Changing an antibody Fv against a RusA-like resolvase

The target is a RusA-like resolvase, or possibly one domain of it. The site combines the ends of two helices, the loops that follow them, and neighbouring strands, including the one at the N terminus.

Target sequence: MEHLLTVPMPRPPMSANDQRRMHWAAQAKAKKQVGEAVTKLARQAGLSDLGPSVVSVTWYAPDKRRRDTDSLGPFLKAALDGLVQAGVWPDDHSDYVVETRMAINKLQVRNPRIEIKVIETDARSELA

The starting binder is an antibody Fv: VH: QVQLQQPGTDLVKPGASVKLSCKASGYNITKKGIHWVKQRPGQGLEWIGNIFFDDDEINQNEKFKNKATLTVDKSSSTAYMHLSSLTSEDSAVYYCAILTPKPFYWGQGTTLTVSS VL: DIVMTQSQKFMSTSVGDRVSVTCKASQNVQNYVAWYQQKPGQSPKALIYSASNRQSGVPDRFTGSGSGTDFTLTISDVQSEDLTEYFCEQYYNYPFTFGGGTKLEIK

Here is the predicted structure of the unmutated complex.
Amino acid sequence: MEHLLTVPMPRPPMSANDQRRMHWAAQAKAKKQVGEAVTKLARQAGLSDLGPSVVSVTWYAPDKRRRDTDSLGPFLKAALDGLVQAGVWPDDHSDYVVETRMAINKLQVRNPRIEIKVIETDARSELA
Amino acid sequence: QVQLQQPGTDLVKPGASVKLSCKASGYNITKKGIHWVKQRPGQGLEWIGNIFFDDDEINQNEKFKNKATLTVDKSSSTAYMHLSSLTSEDSAVYYCAILTPKPFYWGQGTTLTVSS
Amino acid sequence: DIVMTQSQKFMSTSVGDRVSVTCKASQNVQNYVAWYQQKPGQSPKALIYSASNRQSGVPDRFTGSGSGTDFTLTISDVQSEDLTEYFCEQYYNYPFTFGGGTKLEIK
């Protein structure tokens, strides 16, 4: 079963490139910002007690600039922490988060956002 | 077994305040939100807001922001809704509920009567 | 606020029939829709969550369908105890909002 959370941020408040230049306190603040936003979205959607899942993050970028897809790594880590805080899983280790995916979409520059998909595996869905 | 226990009735005078309770039992509610819903006789359901036990996060319908105040007591697993400045428009059944999958569950409701 | 519209306030049916209750959201709510049954003097009982998933203990004759803005609760082989009121709800965005309800009545 697939669950979609839309984070209304036009860009991640942290990226791998930005983190090379950011003070450690600003990095911690950005991580907290993402985690809290994702926790609220997950709670609103009623996501709790899911089985093993795939987590996919897609940034719909506000421009067509070249970017490394793995620059979403820090955002993804903060988002997983937010999902755990909301009670989606007891922890985000590989028994619960079996795969993570990152993508950047440049085809919708007039609607920038970050989408998080949480996809329960079929084996757990059949057992439940 | 999940249970949300509410007192059955309350009778109050206009202008007074009331504190409605909702005691959860039968599962761990730490990461769950308790939602409050109003239903007037012969009318639909209105979501008032929710509160989460572990960090006291509150999300509230703007319509009720000056009417209802939500709190929790973690030690007793009890959620509270305080209603102020009561009028006849506040006469209703008030439900506490878990409005998330696995499980959706509703208390039996408290019937509040604000007598003129 | 997202408005949930149940355009039919009353529907007539007979025991053994198939009936469909509809609900329309004023904006895309994906699959974040629940269906409730409420008998007179009782609290709501959840039937369907995530648009199409039956809650545990709900009879197979209740099915939910739809996504986005158009949602349907279908009751096959209607029983006499099913002749009561049904509400849809969106839990996509705060505030959560409910449909106005549809009462199923004997034909």

None of these binders was made or tested, so all structures and binding effects are predictions. Numbering runs sequentially along each chain and follows no antibody scheme. Binder residues carry the label VH or VL, and unlabelled residues belong to the target.

In the starting model, CDR-H2 gathers around target R43: VH F52 lies against it, while VH D54, VH D55 and VH E57 form salt bridges with it. CDR-L3 meets Q44 and A45, CDR-H3 covers G46, and CDR-H1 reaches S48, D49, Q85 and G87. CDR-L1 and CDR-L2 lie along the N-terminal strand. Each round modifies the best design so far, called the reference, and is compared with it.

Round 1 makes the change VH F52→G, and its predicted effect is to weaken binding greatly. The phenylalanine ring rests against R43, whereas glycine has no side chain to offer, and the variant cannot be placed on the target with confidence. Arginine has a flat guanidinium group and a hydrocarbon stem, both good partners for an aromatic ring, so lost packing is a plausible cause.

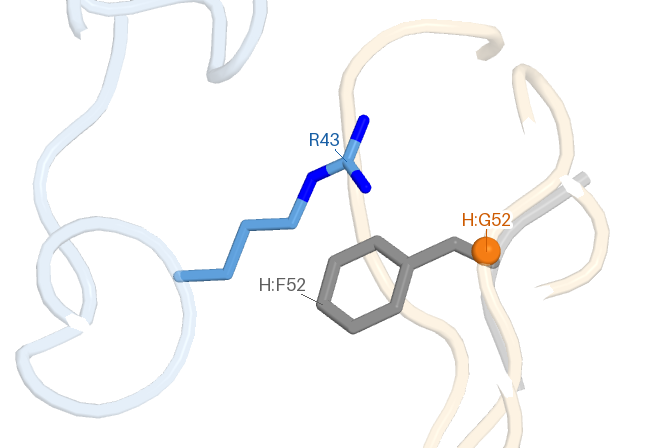
VH F52→G beside target R43, with the old side chain gray, the new one orange and target residues blue. These views use one predicted model apiece and draw its polar contacts as dashes; a bond that most other predictions lack is treated as absent in the text.

In round 2, predicted binding for the VL N93→F variant is lower than for the reference. Asparagine hydrogen-bonds to Q44, while phenylalanine, which has no polar group on its side chain, only grazes it. The salt bridge from VH K32 to D49 also disappears, so the cost may not be entirely local.

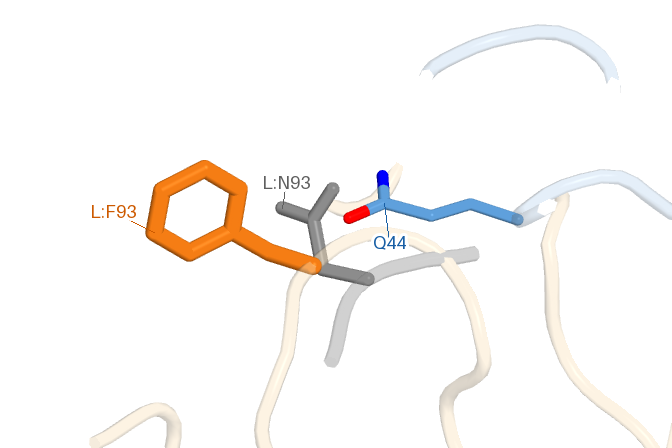
VL N93→F beside target Q44.

When it comes to VH E57→L in round 3, modelled binding gets much worse. The salt bridge to R43 gives way to a marginal touch. Leucine is roughly as large as glutamate but uncharged, which suggests that charge is what this position contributes.

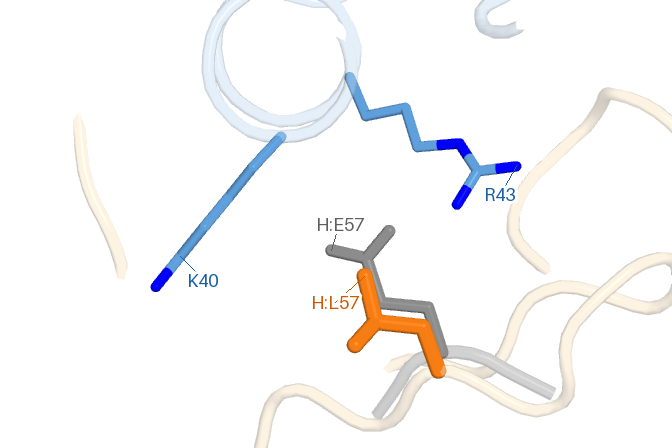
VH E57→L with target K40 and R43.

What VH F52→L does in round 4 is weaken predicted binding sharply. With the ring gone from beside R43, no reliable pose emerges. Leucine is still hydrophobic, so greasiness alone appears insufficient, and the ring's size or flat face probably matters.

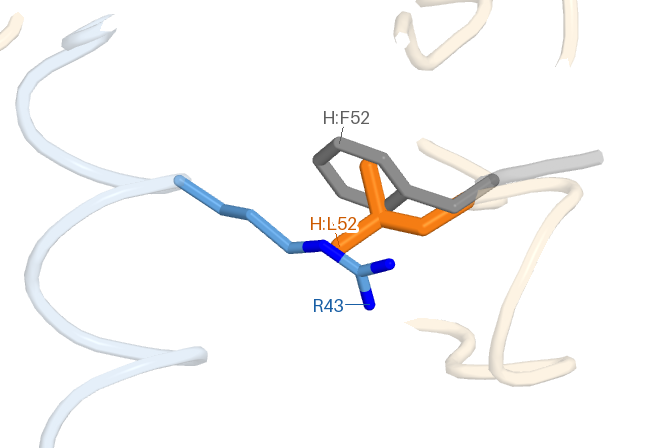
VH F52→L near target R43, with the variant laid onto the reference pose.

Round 5 pairs VH K32→Q with VL Y94→W, and computed binding is far lower than for the reference. The lysine hydrogen-bonds to S48 and forms a salt bridge with D49, and the tyrosine leans on Q44. The variant's placement is too uncertain to give new contacts. Lost charge, a bulkier ring, or both could be responsible.

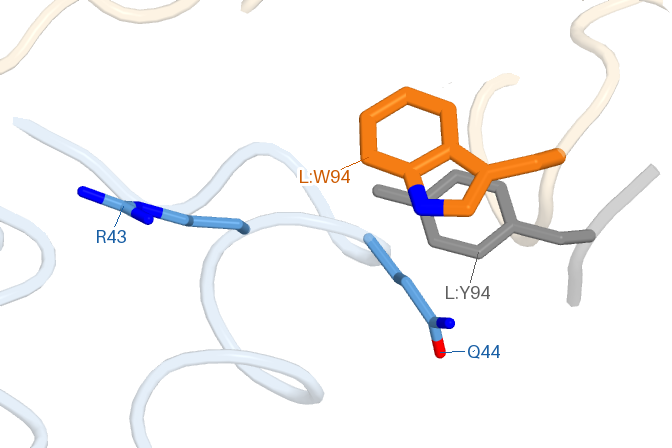
VL Y94→W with target R43 and Q44.

With VH F52→E and VL F96→S in round 6, binding is expected to get much worse. The rings lying against R43 and Q44 both give way to polar side chains, and the model settles on no clear pose. An extra acid near arginine might look attractive, but it does not rescue this pair.

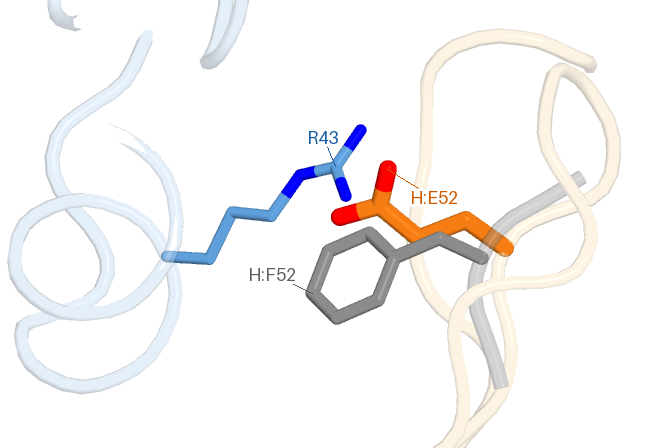
VH F52→E near target R43, with the variant laid onto the reference pose.

In round 7, the predicted effect of VH P101→S with VL N93→Y is to weaken binding. Proline's packing against G46 becomes a light brush of serine against G46 and S48, and tyrosine fails to keep the hydrogen bond to Q44. Elsewhere, VH T100 loses its contact with G46, while VH N59 gains a hydrogen bond to K40. The loss at Q44 echoes round 2, though the two changes cannot be separated here.

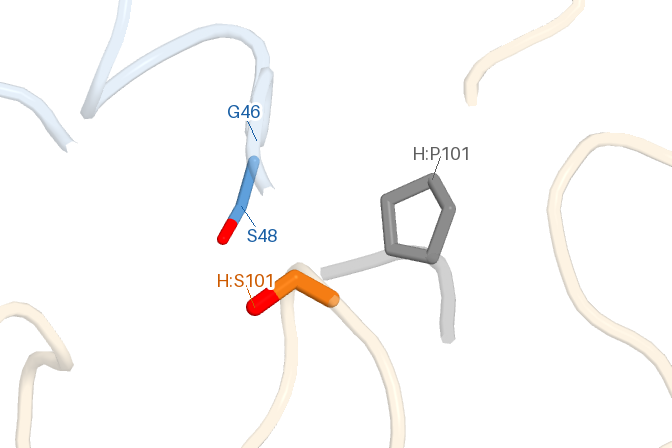
VH P101→S with target G46 and S48.

For round 8's variant, VH F52→L with VL Y91→F, modelled binding is far below the reference. The original residues sit against R43 and A45 respectively, and the variant has no dependable pose. The leucine change is already very damaging alone, so this says little about the tyrosine's hydroxyl.

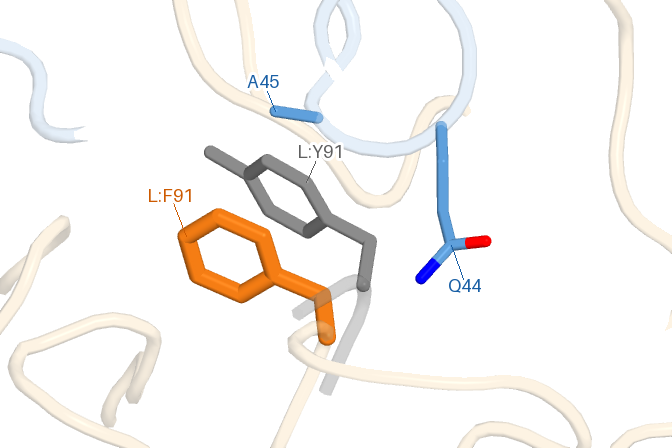
VL Y91→F with target Q44 and A45.

As for VL Y32→M in round 9, predicted binding stays about where it was, and the reference is kept. Methionine preserves the packing against A45 but gives up tyrosine's hydrogen bond to the L4 backbone. That bond seems to add little, perhaps because water can satisfy the same groups.

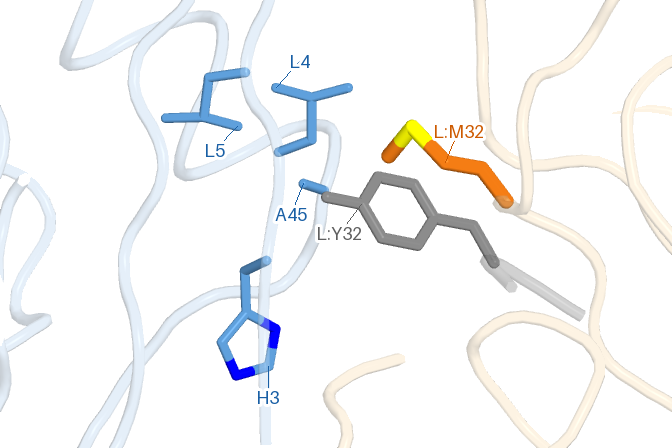
VL Y32→M with target H3, L4, L5 and A45.

Round 10 tries VL Y32→H, which leaves computed binding about as it is and is not carried forward. Histidine also lacks the bond to L4, and it only skims A45. Taken with the methionine result, this suggests a tolerant position, even though tyrosine looks well engaged there.

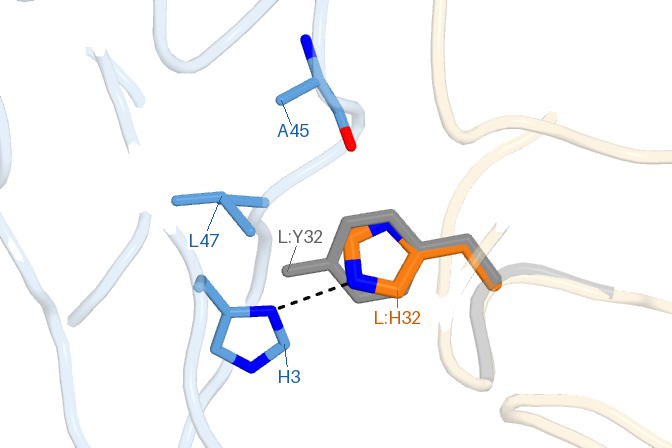
VL Y32→H with target H3, A45 and L47, with the old binder laid onto the new pose.

In round 11, predicted binding for VH F52→Y with VL Y91→A is far lower than for the reference. No trustworthy pose shows what becomes of the contacts with R43 and A45. The added hydroxyl may fit poorly, or alanine may leave a gap. Because the changes come together, whether tyrosine alone could replace VH F52 remains open.

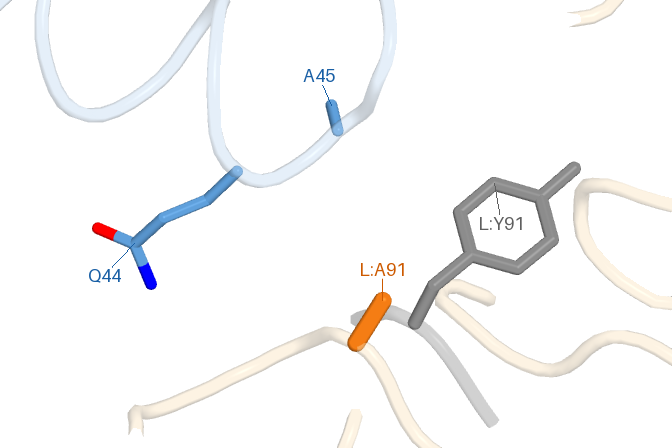
VL Y91→A with target Q44 and A45.

When round 12 brings VH I34→M and VH D54→E, modelled binding gets better, and both changes enter the reference. VH residue 34 has no steady target contact before or after. At VH 54, aspartate's salt bridge with R43 is exchanged for a hydrogen bond from glutamate to Q85. The extra methylene plausibly lets the acid reach a new partner while VH D55 and VH E57 still serve R43. An indirect benefit from methionine is also possible, so neither change earns sole credit.

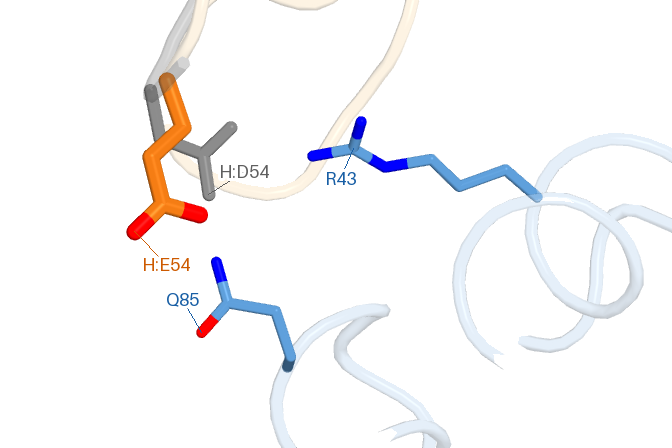
VH D54→E with target R43 and Q85.

What VL Y91→Q and VL Y94→L do together in round 13 is weaken predicted binding severely. The tyrosines lie against A45 and Q44, and without them the Fv finds no convincing placement. Removing this much aromatic surface from CDR-L3 may leave the helix end poorly covered, but each change's share is unknown.

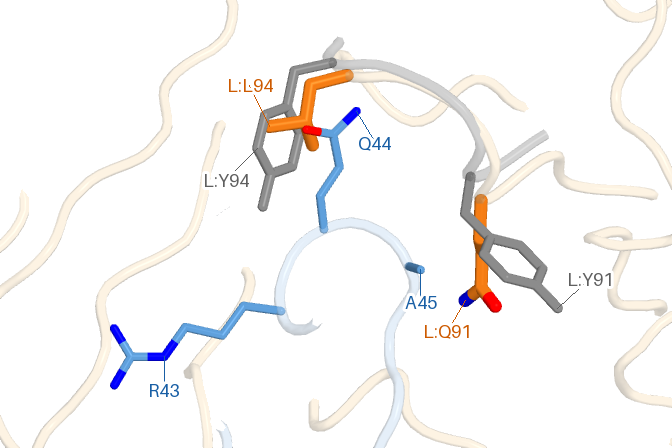
VL Y91→Q and VL Y94→L with target R43, Q44 and A45.

In round 14, computed binding for the VH F52→D variant falls far below the reference. The ring that lies against R43 is replaced by a short acid, and the pose becomes uncertain. With acids already near the arginine, another apparently cannot substitute for a broad packing surface.

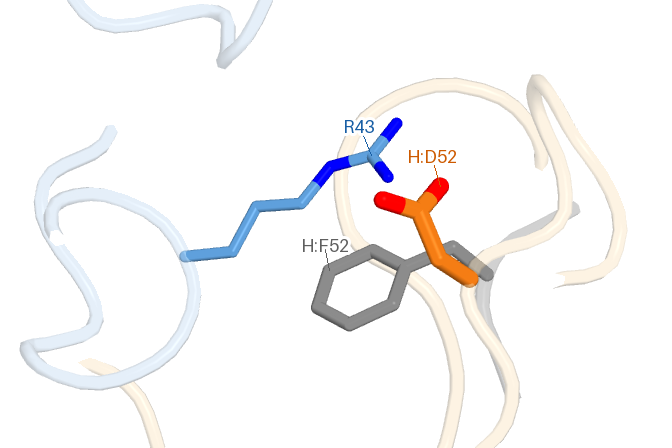
VH F52→D near target R43, with the variant laid onto the reference pose.

With VH P101→V in round 15, binding is predicted to get better, and this variant becomes the reference. Proline simply rests against G46, whereas valine makes a backbone-to-backbone hydrogen bond with it. Proline has no backbone NH and restricts loop shape, so replacing it may permit this bond. Serine, in round 7's pair, does not form it, hinting that valine's branched side chain or the surrounding residues also matter. Elsewhere, VH K32 gains packing against S48, and VL S50 loses contact with M1.

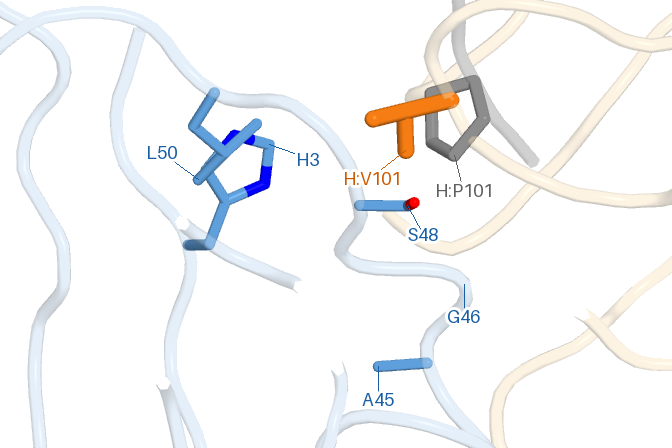
VH P101→V with target H3, A45, G46, S48 and L50.

Round 16's change, VL Y91→L, leaves predicted binding roughly as it is, so the tyrosine stays. Its packing against A45 is replaced by a faint contact with Q44, and VH T100 no longer rests on G46. The contacts do not explain why these losses cost so little. The result also cautions against blaming this position for the earlier paired losses.

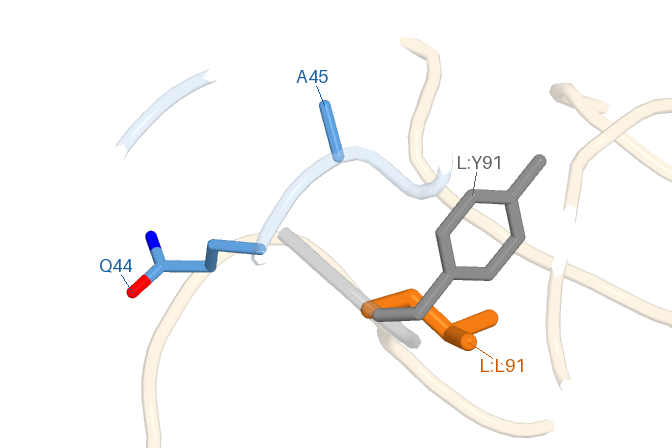
VL Y91→L with target Q44 and A45.

In round 17, modelled binding for VH I29→L with VH E57→D is about level with the reference, and neither change is kept. VH residue 29 makes no steady target contact in either form. The shorter acid at VH 57 loses the packing against K40 that glutamate has in the reference, but retains the R43 salt bridge. Set beside round 3, this suggests that charge matters more than length.

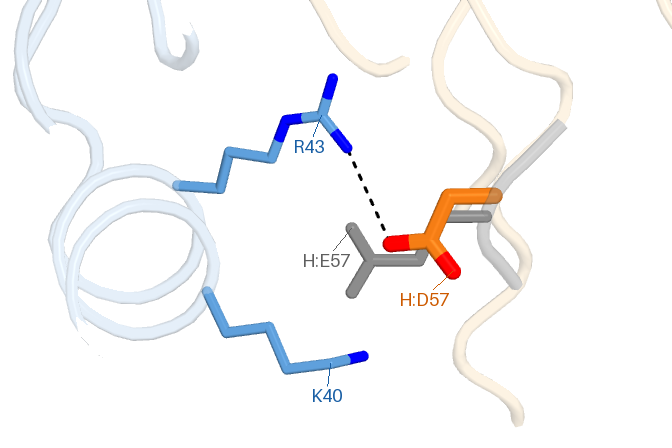
VH E57→D with target K40 and R43.

The best design is therefore the one from round 15, carrying VH I34→M, VH D54→E and VH P101→V. It is predicted to bind far better than the start, and its confidently modelled interface also includes a salt bridge from VH K102 to E120.

Final sequence: VH: QVQLQQPGTDLVKPGASVKLSCKASGYNITKKGMHWVKQRPGQGLEWIGNIFFEDDEINQNEKFKNKATLTVDKSSSTAYMHLSSLTSEDSAVYYCAILTVKPFYWGQGTTLTVSS VL: DIVMTQSQKFMSTSVGDRVSVTCKASQNVQNYVAWYQQKPGQSPKALIYSASNRQSGVPDRFTGSGSGTDFTLTISDVQSEDLTEYFCEQYYNYPFTFGGGTKLEIK

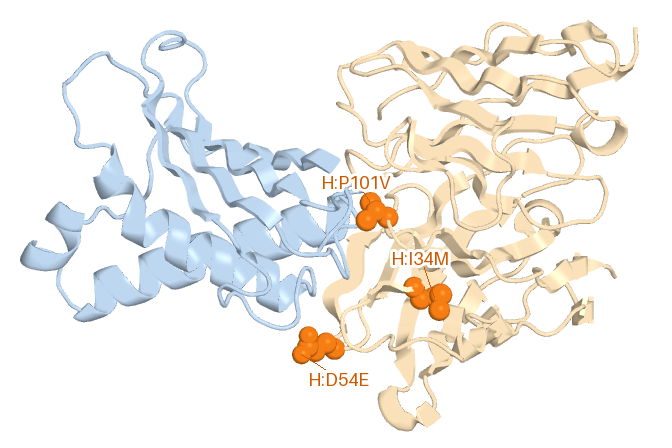
The whole final complex, with the target pale blue, the binder pale orange and side chains that differ from the start as orange spheres.

The predictions favor a binder built around target R43 through G46. At R43, they favor phenylalanine at VH 52 together with an acid, long or short, at VH 57. At Q44, they favor the small hydrogen-bonding amide of VL N93. Keeping the rings of VL Y94 and VL F96, and the charge of VH K32 opposite D49, is prudent, although these are changed only in pairs. The predicted gains come with valine at VH 101, whose backbone bonds to G46, and with glutamate at VH 54 reaching Q85, accompanied by methionine at VH 34.

There is some freedom at VL 32, which accepts methionine or histidine, and at VL 91, which accepts leucine. The predictions argue against glycine, leucine or an acid at VH 52, against trading the VH 57 charge for a hydrophobic side chain, and against a bulky ring at VL 93.